# Side-chain replacements in a nanobody against ZapA

The target was cell division protein ZapA from Synergistota: MTSSLRDVTIKVGRSVYHVRTSLDDESLLRVTTLMAEFTGELEHTLDQEKILLLLCLQLGWTLERIRSKIDGISEELEEQ

The starting binder was a 126-residue nanobody: QVQLQESGGGLVQAGGSLRLSCAASGNYFELFAMGWYRQAPGKERELVASITSDGSTNYADSVKGRFTISRDNAKNTVYLQMNSLKPEDTAVYYCAALPEVTLEDSDGRSVYALYWGQGTQVTVSS

Computed backbone of the complex, before any changes:
Amino acid sequence: MTSSLRDVTIKVGRSVYHVRTSLDDESLLRVTTLMAEFTGELEHTLDQEKILLLLCLQLGWTLERIRSKIDGISEELEEQ
Amino acid sequence: QVQLQESGGGLVQAGGSLRLSCAASGNYFELFAMGWYRQAPGKERELVASITSDGSTNYADSVKGRFTISRDNAKNTVYLQMNSLKPEDTAVYYCAALPEVTLEDSDGRSVYALYWGQGTQVTVSS
């Protein structure tokens, strides 16, 4: 099953990390692709710490926006 | 990687209209803010219009009421409708993919765009 830990290599910005994770291959590909697309040209202009900070802020903001949309939909359904 | 390709530039008489398009590659277009910038000869590149991932828009004062930015997430495309064009609008227009969260570096400059297009020329004759 997909809950077992596996050794993988992940590139984020300028750096490559060797980690163990329980993510399956499809989930890992989706997550790393998302992170790479939000890094863009920044790996050529920012140091790694700032790349990671911006990525955290971008992903955190995106998650909060999605949560707010879900809350708005739930409230509309309860008022029907 | 995301690539951006502008089209729709050209020569037009003052008072005329043009519609610019920017096609984006990538898997997460719907999550980016997008912008149109322009650069006239001898001037710095300036923001013309931007649109957030959920459709909120912002415009430079010089183009408000004349230009409209829009996006079609199904086609991975952002548009700039330019009406009532003036000679002052003459510039190379660039599409950009933007973070929705910006950081300023220590000397006050904005964090850079994530991706840029190659630009399309708009020339407005009097």
């Amino acid at each position: 099953m997909t809950s077992s830990l596996r050794d993988v290599t992940i590139k984020v910005g300028r750096s490559v990390y060797h980690v163990r994770t329980s993510l399956d291959d499809e989930s890992l590909l989706r997550v790393t692709t998302l992170m790479a697309e939000f890094t863009g040209e920044l790996e050529h202009t920012l140091d790694q710490e700032k790349i990671l900070l911006l990525l955290c802020l971008q992903l955190g903001w995106t998650l909060e926006r999605i949560r707010s949309k879900i809350d708005g939909i739930s409230e509309e359904l309860e008022e029907q | 990687q995301v690539q951006l390709q502008e089209s729709g530039g050209g020569l037009v008489q003052a008072g005329g209209s043009l519609r610019l398009s920017c096609a984006a590659s990538g898997n997460y277009f719907e999550l980016f803010a997008m912008g149109w910038y322009r650069q006239a000869p001898g001037k710095e590149r300036e923001l013309v219009a931007s649109i957030t991932s959920d459709g909120s828009t912002n415009y430079a004062d010089s183009v408000k009421g004349r230009f409209t930015i829009s996006r079609d997430n199904a086609k991975n495309t952002v548009y700039l409708q330019m009406n009532s064009l003036k000679p002052e609008d003459t510039a190379v227009y660039y599409c950009a993919a933007l973070p929705e969260v910006t950081l300023e570096d220590s000397d006050g400059r904005s964090v850079y765009a994530l991706y840029w297009g190659q630009g399309t020329q708009v020339t407005v004759s009097s």

The site was largely helical. The binder's first complementarity-determining loop, CDR1, lay against target Glu37 and Phe38, while CDR2 reached target Arg65. CDR3 covered target Leu42, Leu54, Leu57 and Trp61 and hydrogen-bonded to target Glu41 and Gln58. Numbering is sequential along each chain and follows no antibody scheme.

All structures and outcomes here were computed, not measured. Each variant was made from the best design so far, the incumbent, and displaced it only when predicted to be better.

## 1. p.Asn27Val

With p.Asn27Val engineered into CDR1, the binder was predicted to be a looser partner for ZapA. Asn27 had hydrogen-bonded to target Glu37 through both side chain and backbone. Valine lacks a polar side chain, a plausible cause, but the variant could not be placed reliably enough to tell.

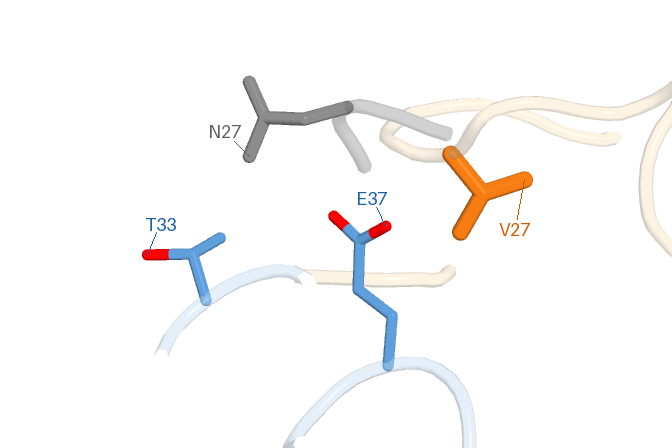
The p.Asn27Val replacement, with the old side chain gray, the new one orange, and target Thr33 and Glu37 blue. Throughout, dashed lines are the polar contacts of just the one model drawn; some don't hold up in repeat predictions, and the text doesn't count them.

## 2. p.Leu103Phe

Compared with the incumbent, the binder carrying p.Leu103Phe showed essentially no change in predicted affinity. Both side chains at this CDR3 position rested on target Leu54 and Leu57, suggesting that either hydrophobic shape served. New salt bridges elsewhere, to target Lys50 and Arg65, brought no net advantage.

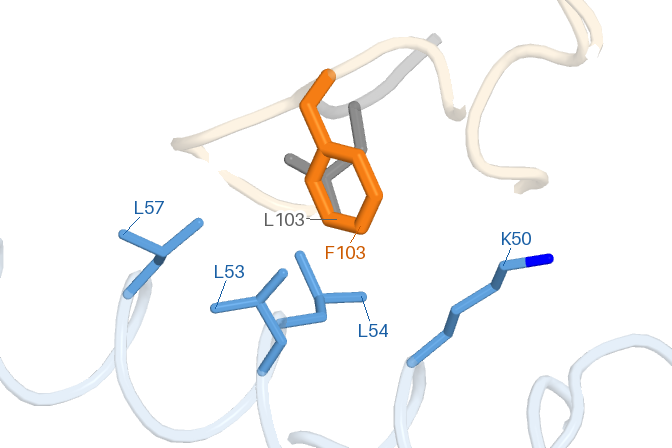
Binder p.Leu103Phe beside target Lys50, Leu53, Leu54 and Leu57.

## 3. p.Ser53Gln/p.Leu114Phe

Introducing p.Ser53Gln/p.Leu114Phe left modelled binding about the same. In CDR2, Gln53 hydrogen-bonded to target Thr62, whereas serine had reached target Arg65. In CDR3, Phe114 kept leucine's contacts and added target Thr39 and Gln58, but binder Val101 lost some packing. Gains and losses may have cancelled, and neither replacement was kept.

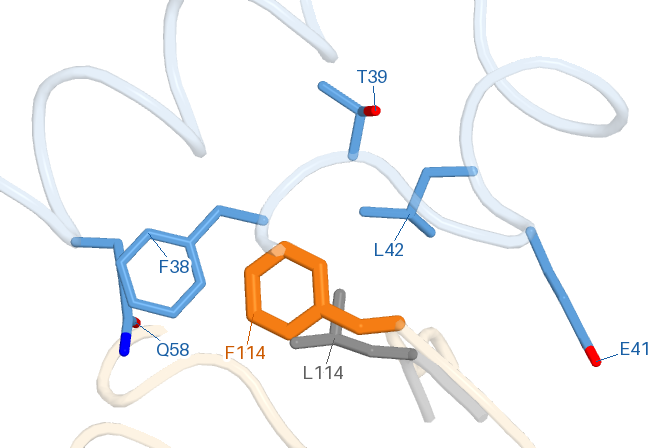
Binder p.Leu114Phe among target Phe38, Thr39, Glu41, Leu42 and Gln58.

## 4. p.Phe32Ile

Against ZapA, the p.Phe32Ile variant was predicted to outperform the incumbent. In CDR1, phenylalanine had touched target Glu37 and Phe38; isoleucine touched only Phe38. Meanwhile, binder Pro99, Tyr112 and Leu114 gained packing against target Leu54, Leu46 and Thr39, respectively. In this setting, the smaller residue may have let CDR3 settle closer. Ile32 was carried forward.

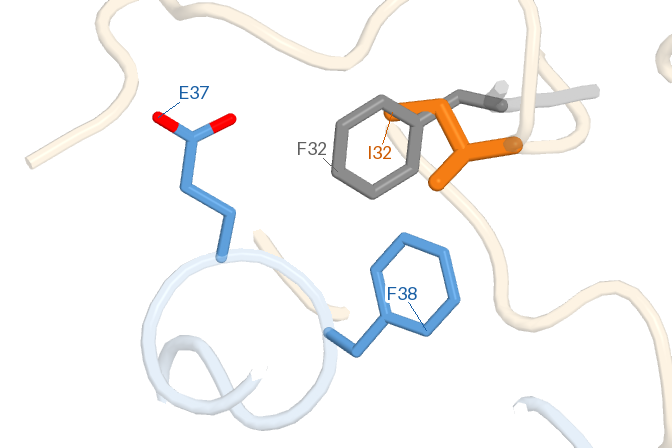
Binder p.Phe32Ile beside target Glu37 and Phe38.

## 5. p.Ile32Tyr

The p.Ile32Tyr variant was a worse predicted binder than the incumbent. Tyrosine retained contact with target Phe38 and added packing and a hydrogen bond to target Glu37. However, binder Asn27 lost its side-chain bond to that glutamate, and binder Tyr28 and Pro99 each lost some packing. The new bond apparently did not repay these disturbances.

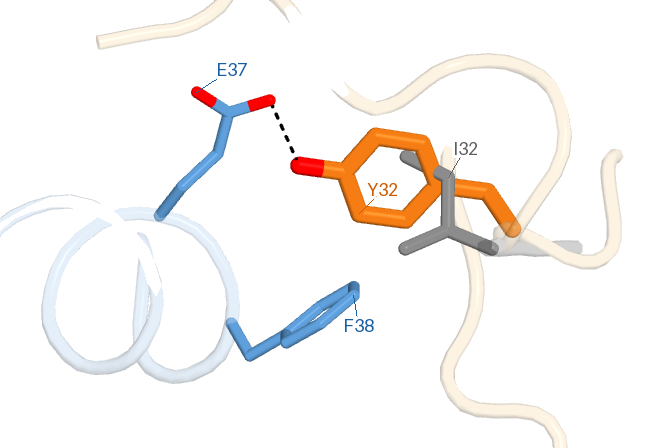
Binder p.Ile32Tyr beside target Glu37 and Phe38.

## 6. p.Leu31Ile

Once p.Leu31Ile was built into CDR1, ZapA was expected to find the binder a looser partner. Leucine had spanned target Phe38 and Thr62, but isoleucine reached only Phe38. The two are equal in size, so branching nearer the backbone probably cost the contact.

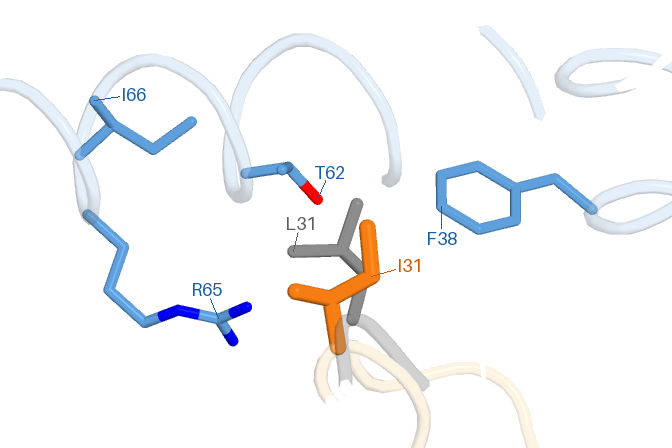
Binder p.Leu31Ile with target Phe38, Thr62, Arg65 and Ile66.

## 7. p.Leu31Asp/p.Tyr115Trp

Relative to the incumbent, the binder carrying p.Leu31Asp/p.Tyr115Trp gained predicted affinity. Asp31 gave up target Phe38 but stayed against Thr62, formed a salt bridge with target Arg65, and hydrogen-bonded through its backbone to target Gln58 and Trp61. In CDR3, the broader ring of Trp115 covered target Gly40 and Glu41 instead of Glu37 and Gly40, and the hydrogen bond to the target backbone moved from Ala36 to Glu37. Both replacements were carried forward, although their contributions could not be separated.

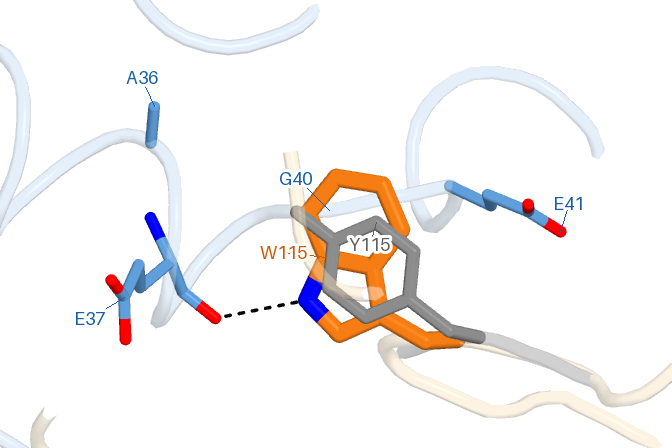
Binder p.Tyr115Trp beside target Ala36, Glu37, Gly40 and Glu41.

## 8. p.Glu100Asn

Introducing p.Glu100Asn into CDR3 lowered computed binding. Asparagine preserved both the backbone hydrogen bond to target Gln58 and the packing against target Trp61, yet binder Asp31 lost its bond to that tryptophan. The penalty may have been indirect, or may have reflected the removal of negative charge near target Arg65.

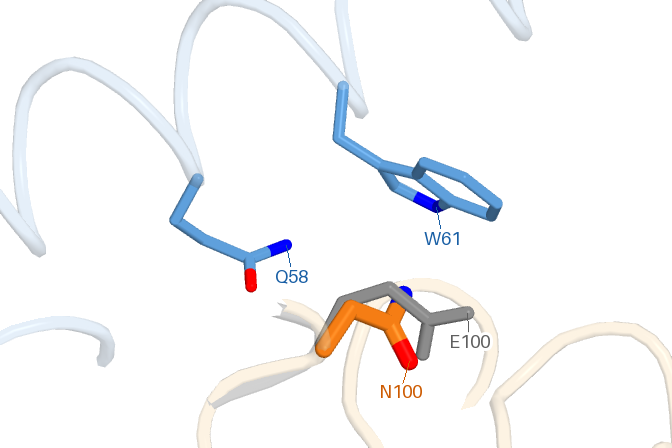
Binder p.Glu100Asn beside target Gln58 and Trp61.

## 9. p.Ser106Arg

The p.Ser106Arg variant performed on par with the incumbent in the predictions. Neither residue at this CDR3 position made lasting contact with ZapA, which probably explained why added bulk and charge mattered so little. Serine stayed.

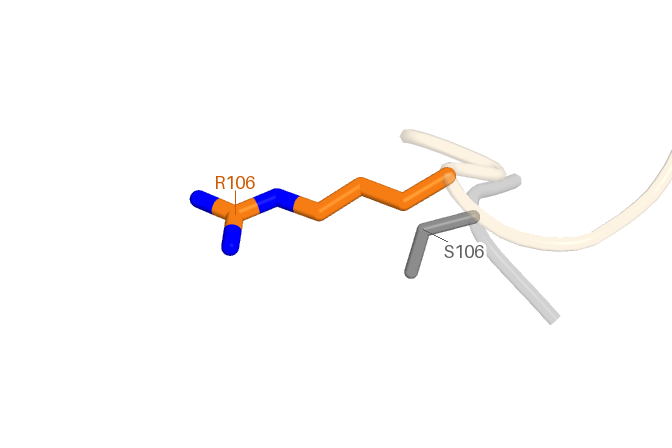
Binder p.Ser106Arg, with no target residue near enough to draw.

## 10. p.Ala113Pro

The p.Ala113Pro variant was modelled as a poorer binder than the incumbent. Both residues merely grazed the target, but with proline, neighbouring binder Tyr112 lost target Leu42 and Leu54, and binder Pro99 also lost Leu54. Proline restricts the backbone and may have bent CDR3 away from these leucines.

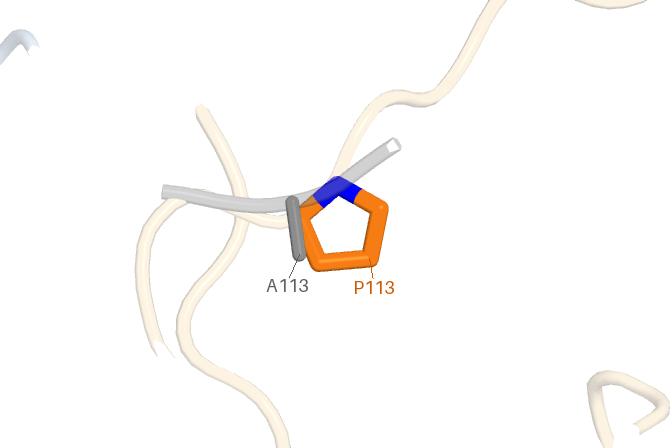
Binder p.Ala113Pro, with no target residue within drawing range.

## 11. p.Ile32Tyr

Engineered into the incumbent that now held Asp31 and Trp115, p.Ile32Tyr made the binder a tighter predicted partner. As in variant 5, tyrosine lay against target Glu37 and Phe38 and hydrogen-bonded to the glutamate. This time binder Asp31 also gained a hydrogen bond to target Thr62, impossible for the earlier leucine side chain, although binder Asn27 and Tyr112 each lost a contact. The changed neighbour may explain why the same replacement had opposite outcomes. Tyr32 was carried forward.

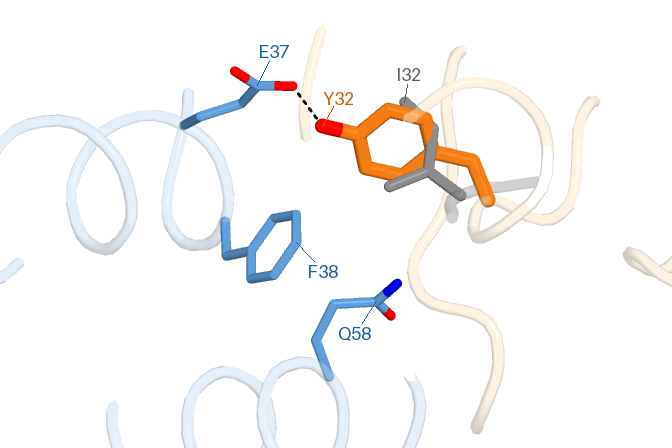
Binder p.Ile32Tyr with target Glu37, Phe38 and Gln58.

## 12. p.Tyr28Ser

Compared with the incumbent, the binder carrying p.Tyr28Ser showed a large loss of predicted affinity. This CDR1 tyrosine had bridged target Leu34, Glu37, Phe38 and Thr62. Serine hydrogen-bonded to Glu37 but packed only against Phe38, and binder Glu30 and Asp31 lost polar contacts. The ring seemed both to cover the target and to brace its own loop.

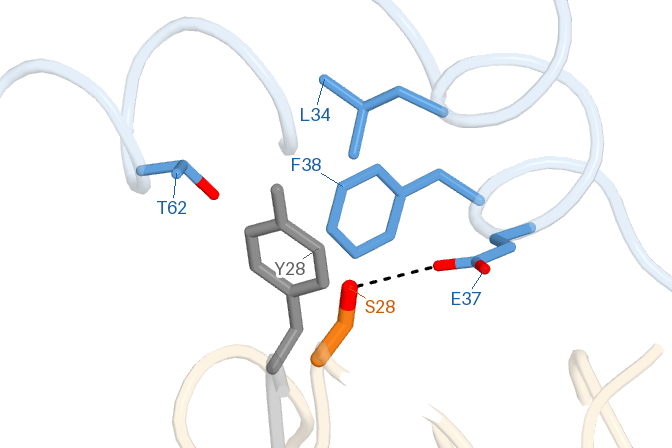
Binder p.Tyr28Ser among target Leu34, Glu37, Phe38 and Thr62.

## 13. p.Asp31Met/p.Tyr32Asn

Introducing p.Asp31Met/p.Tyr32Asn sharply lowered modelled binding. Met31 leaned on target Phe38 but made none of aspartate's polar contacts, while Asn32 lost target Glu37 and scarcely reached Phe38. Binder Glu30 also lost its salt bridges to target Arg65 and Lys69. Disruption of this polar network probably drove the decline, though neither replacement could be blamed alone.

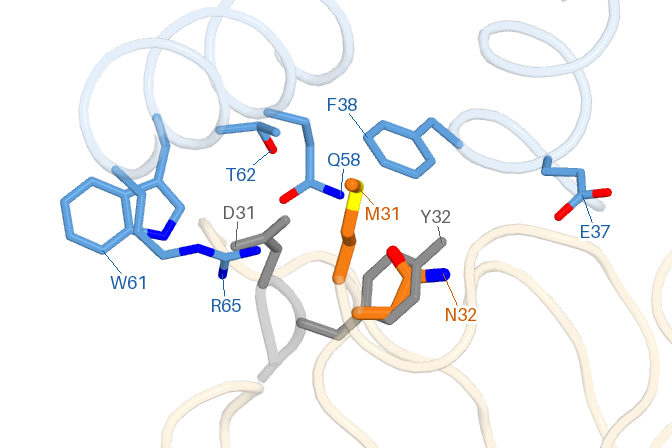
Binder p.Asp31Met/p.Tyr32Asn with target Glu37, Phe38, Gln58, Trp61, Thr62 and Arg65.

## 14. p.Asp31Tyr

Against ZapA, the p.Asp31Tyr variant was computed to perform worse than the incumbent. Tyrosine packed against target Phe38, Thr62 and Ile66 and kept the backbone bond to target Gln58. It surrendered the salt bridge to target Arg65 and the hydrogen bonds to target Trp61 and Thr62. Extra packing appeared a poor substitute for complementary charge.

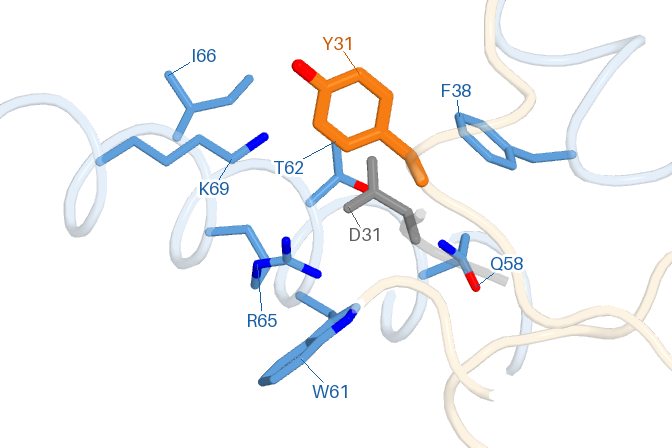
Binder p.Asp31Tyr with nearby target residues, including Phe38, Thr62, Arg65 and Ile66.

## 15. p.Tyr32Met

The p.Tyr32Met variant was a weaker predicted binder than the incumbent. Methionine still touched target Glu37 and Phe38 but made no hydrogen bond to the glutamate, and binder Asp31 lost its bond to target Thr62. This suggested that tyrosine's hydroxyl, its rigid ring, or both mattered in this version of the loop.

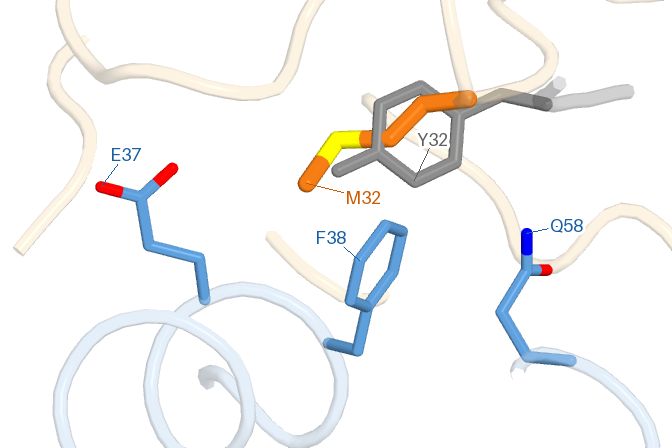
Binder p.Tyr32Met beside target Glu37, Phe38 and Gln58.

## 16. p.Tyr28Trp/p.Glu30Asp

With p.Tyr28Trp/p.Glu30Asp engineered into CDR1, the binder was expected to be a looser partner. Trp28 touched the same target residues as tyrosine had. Asp30, one methylene shorter than glutamate, only brushed target Arg65 and Lys69 and formed no salt bridge, while binder Asp31 lost its bond to target Thr62. Insufficient reach was a plausible cause, but a cost from the larger ring could not be excluded.

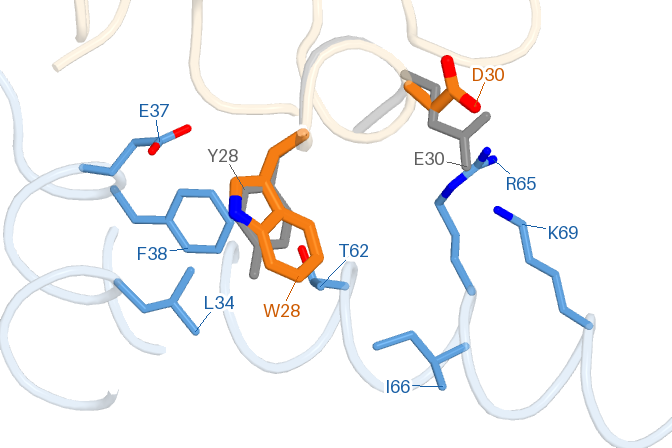
Binder p.Tyr28Trp/p.Glu30Asp with target Leu34, Glu37, Phe38, Thr62, Arg65, Ile66 and Lys69.

## 17. p.Ala113Lys

Relative to the incumbent, the binder carrying p.Ala113Lys suffered a large loss of computed affinity. Alanine had made only glancing contact with target Glu41 and Leu42. No reliable bound arrangement emerged for lysine, so contacts could not explain the result. Together with variant 10, it suggested that this CDR3 position suited a small residue with an ordinary backbone.

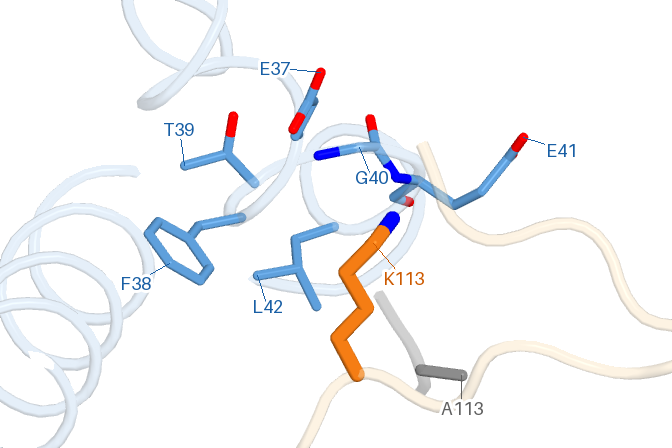
Binder p.Ala113Lys beside the target stretch from Glu37 to Leu42.

## The resulting design and what ZapA favored

The best design overall was variant 11: QVQLQESGGGLVQAGGSLRLSCAASGNYFEDYAMGWYRQAPGKERELVASITSDGSTNYADSVKGRFTISRDNAKNTVYLQMNSLKPEDTAVYYCAALPEVTLEDSDGRSVYALWWGQGTQVTVSS

It differed from the start by p.Leu31Asp/p.Phe32Tyr/p.Tyr115Trp and was predicted to bind far better, with a confidently modelled interface.

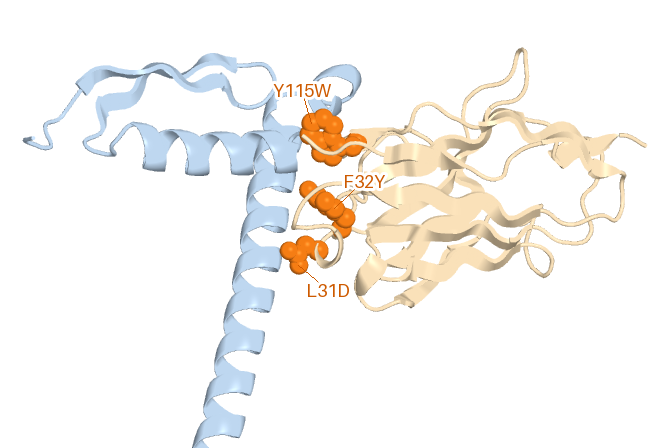
The whole complex, with ZapA pale blue, the binder pale orange, and side chains that differ from the start as orange spheres.

In CDR1, the predictions favored aromatic packing beside acidic side chains. Binder Tyr28 covered the surface around target Leu34 and Phe38, while binder Glu30 and Asp31 met the basic patch of target Arg65 and Lys69. Binder Tyr32 added a hydrogen bond to target Glu37, but surpassed isoleucine only with binder Asp31 and Trp115 present.

In CDR3, the favored design laid hydrophobic Pro99, Val101, Leu103, Tyr112 and Leu114 over the target's leucine-rich surface, Glu100 beside target Gln58 and Trp61, and the broad ring of Trp115 over target Gly40 and Glu41. Phenylalanine at binder position 103 and arginine at 106 were tolerated without benefit.

The predictions argued against shrinking binder Tyr28 to serine, trading the acids at binder positions 31 and 100 for the neutral residues tried, or placing proline or lysine at 113. Valine at binder position 27 was also disfavored, and shortening Glu30 remained suspect. Above all, they favored side chains that supported their neighbours' contacts as well as making their own.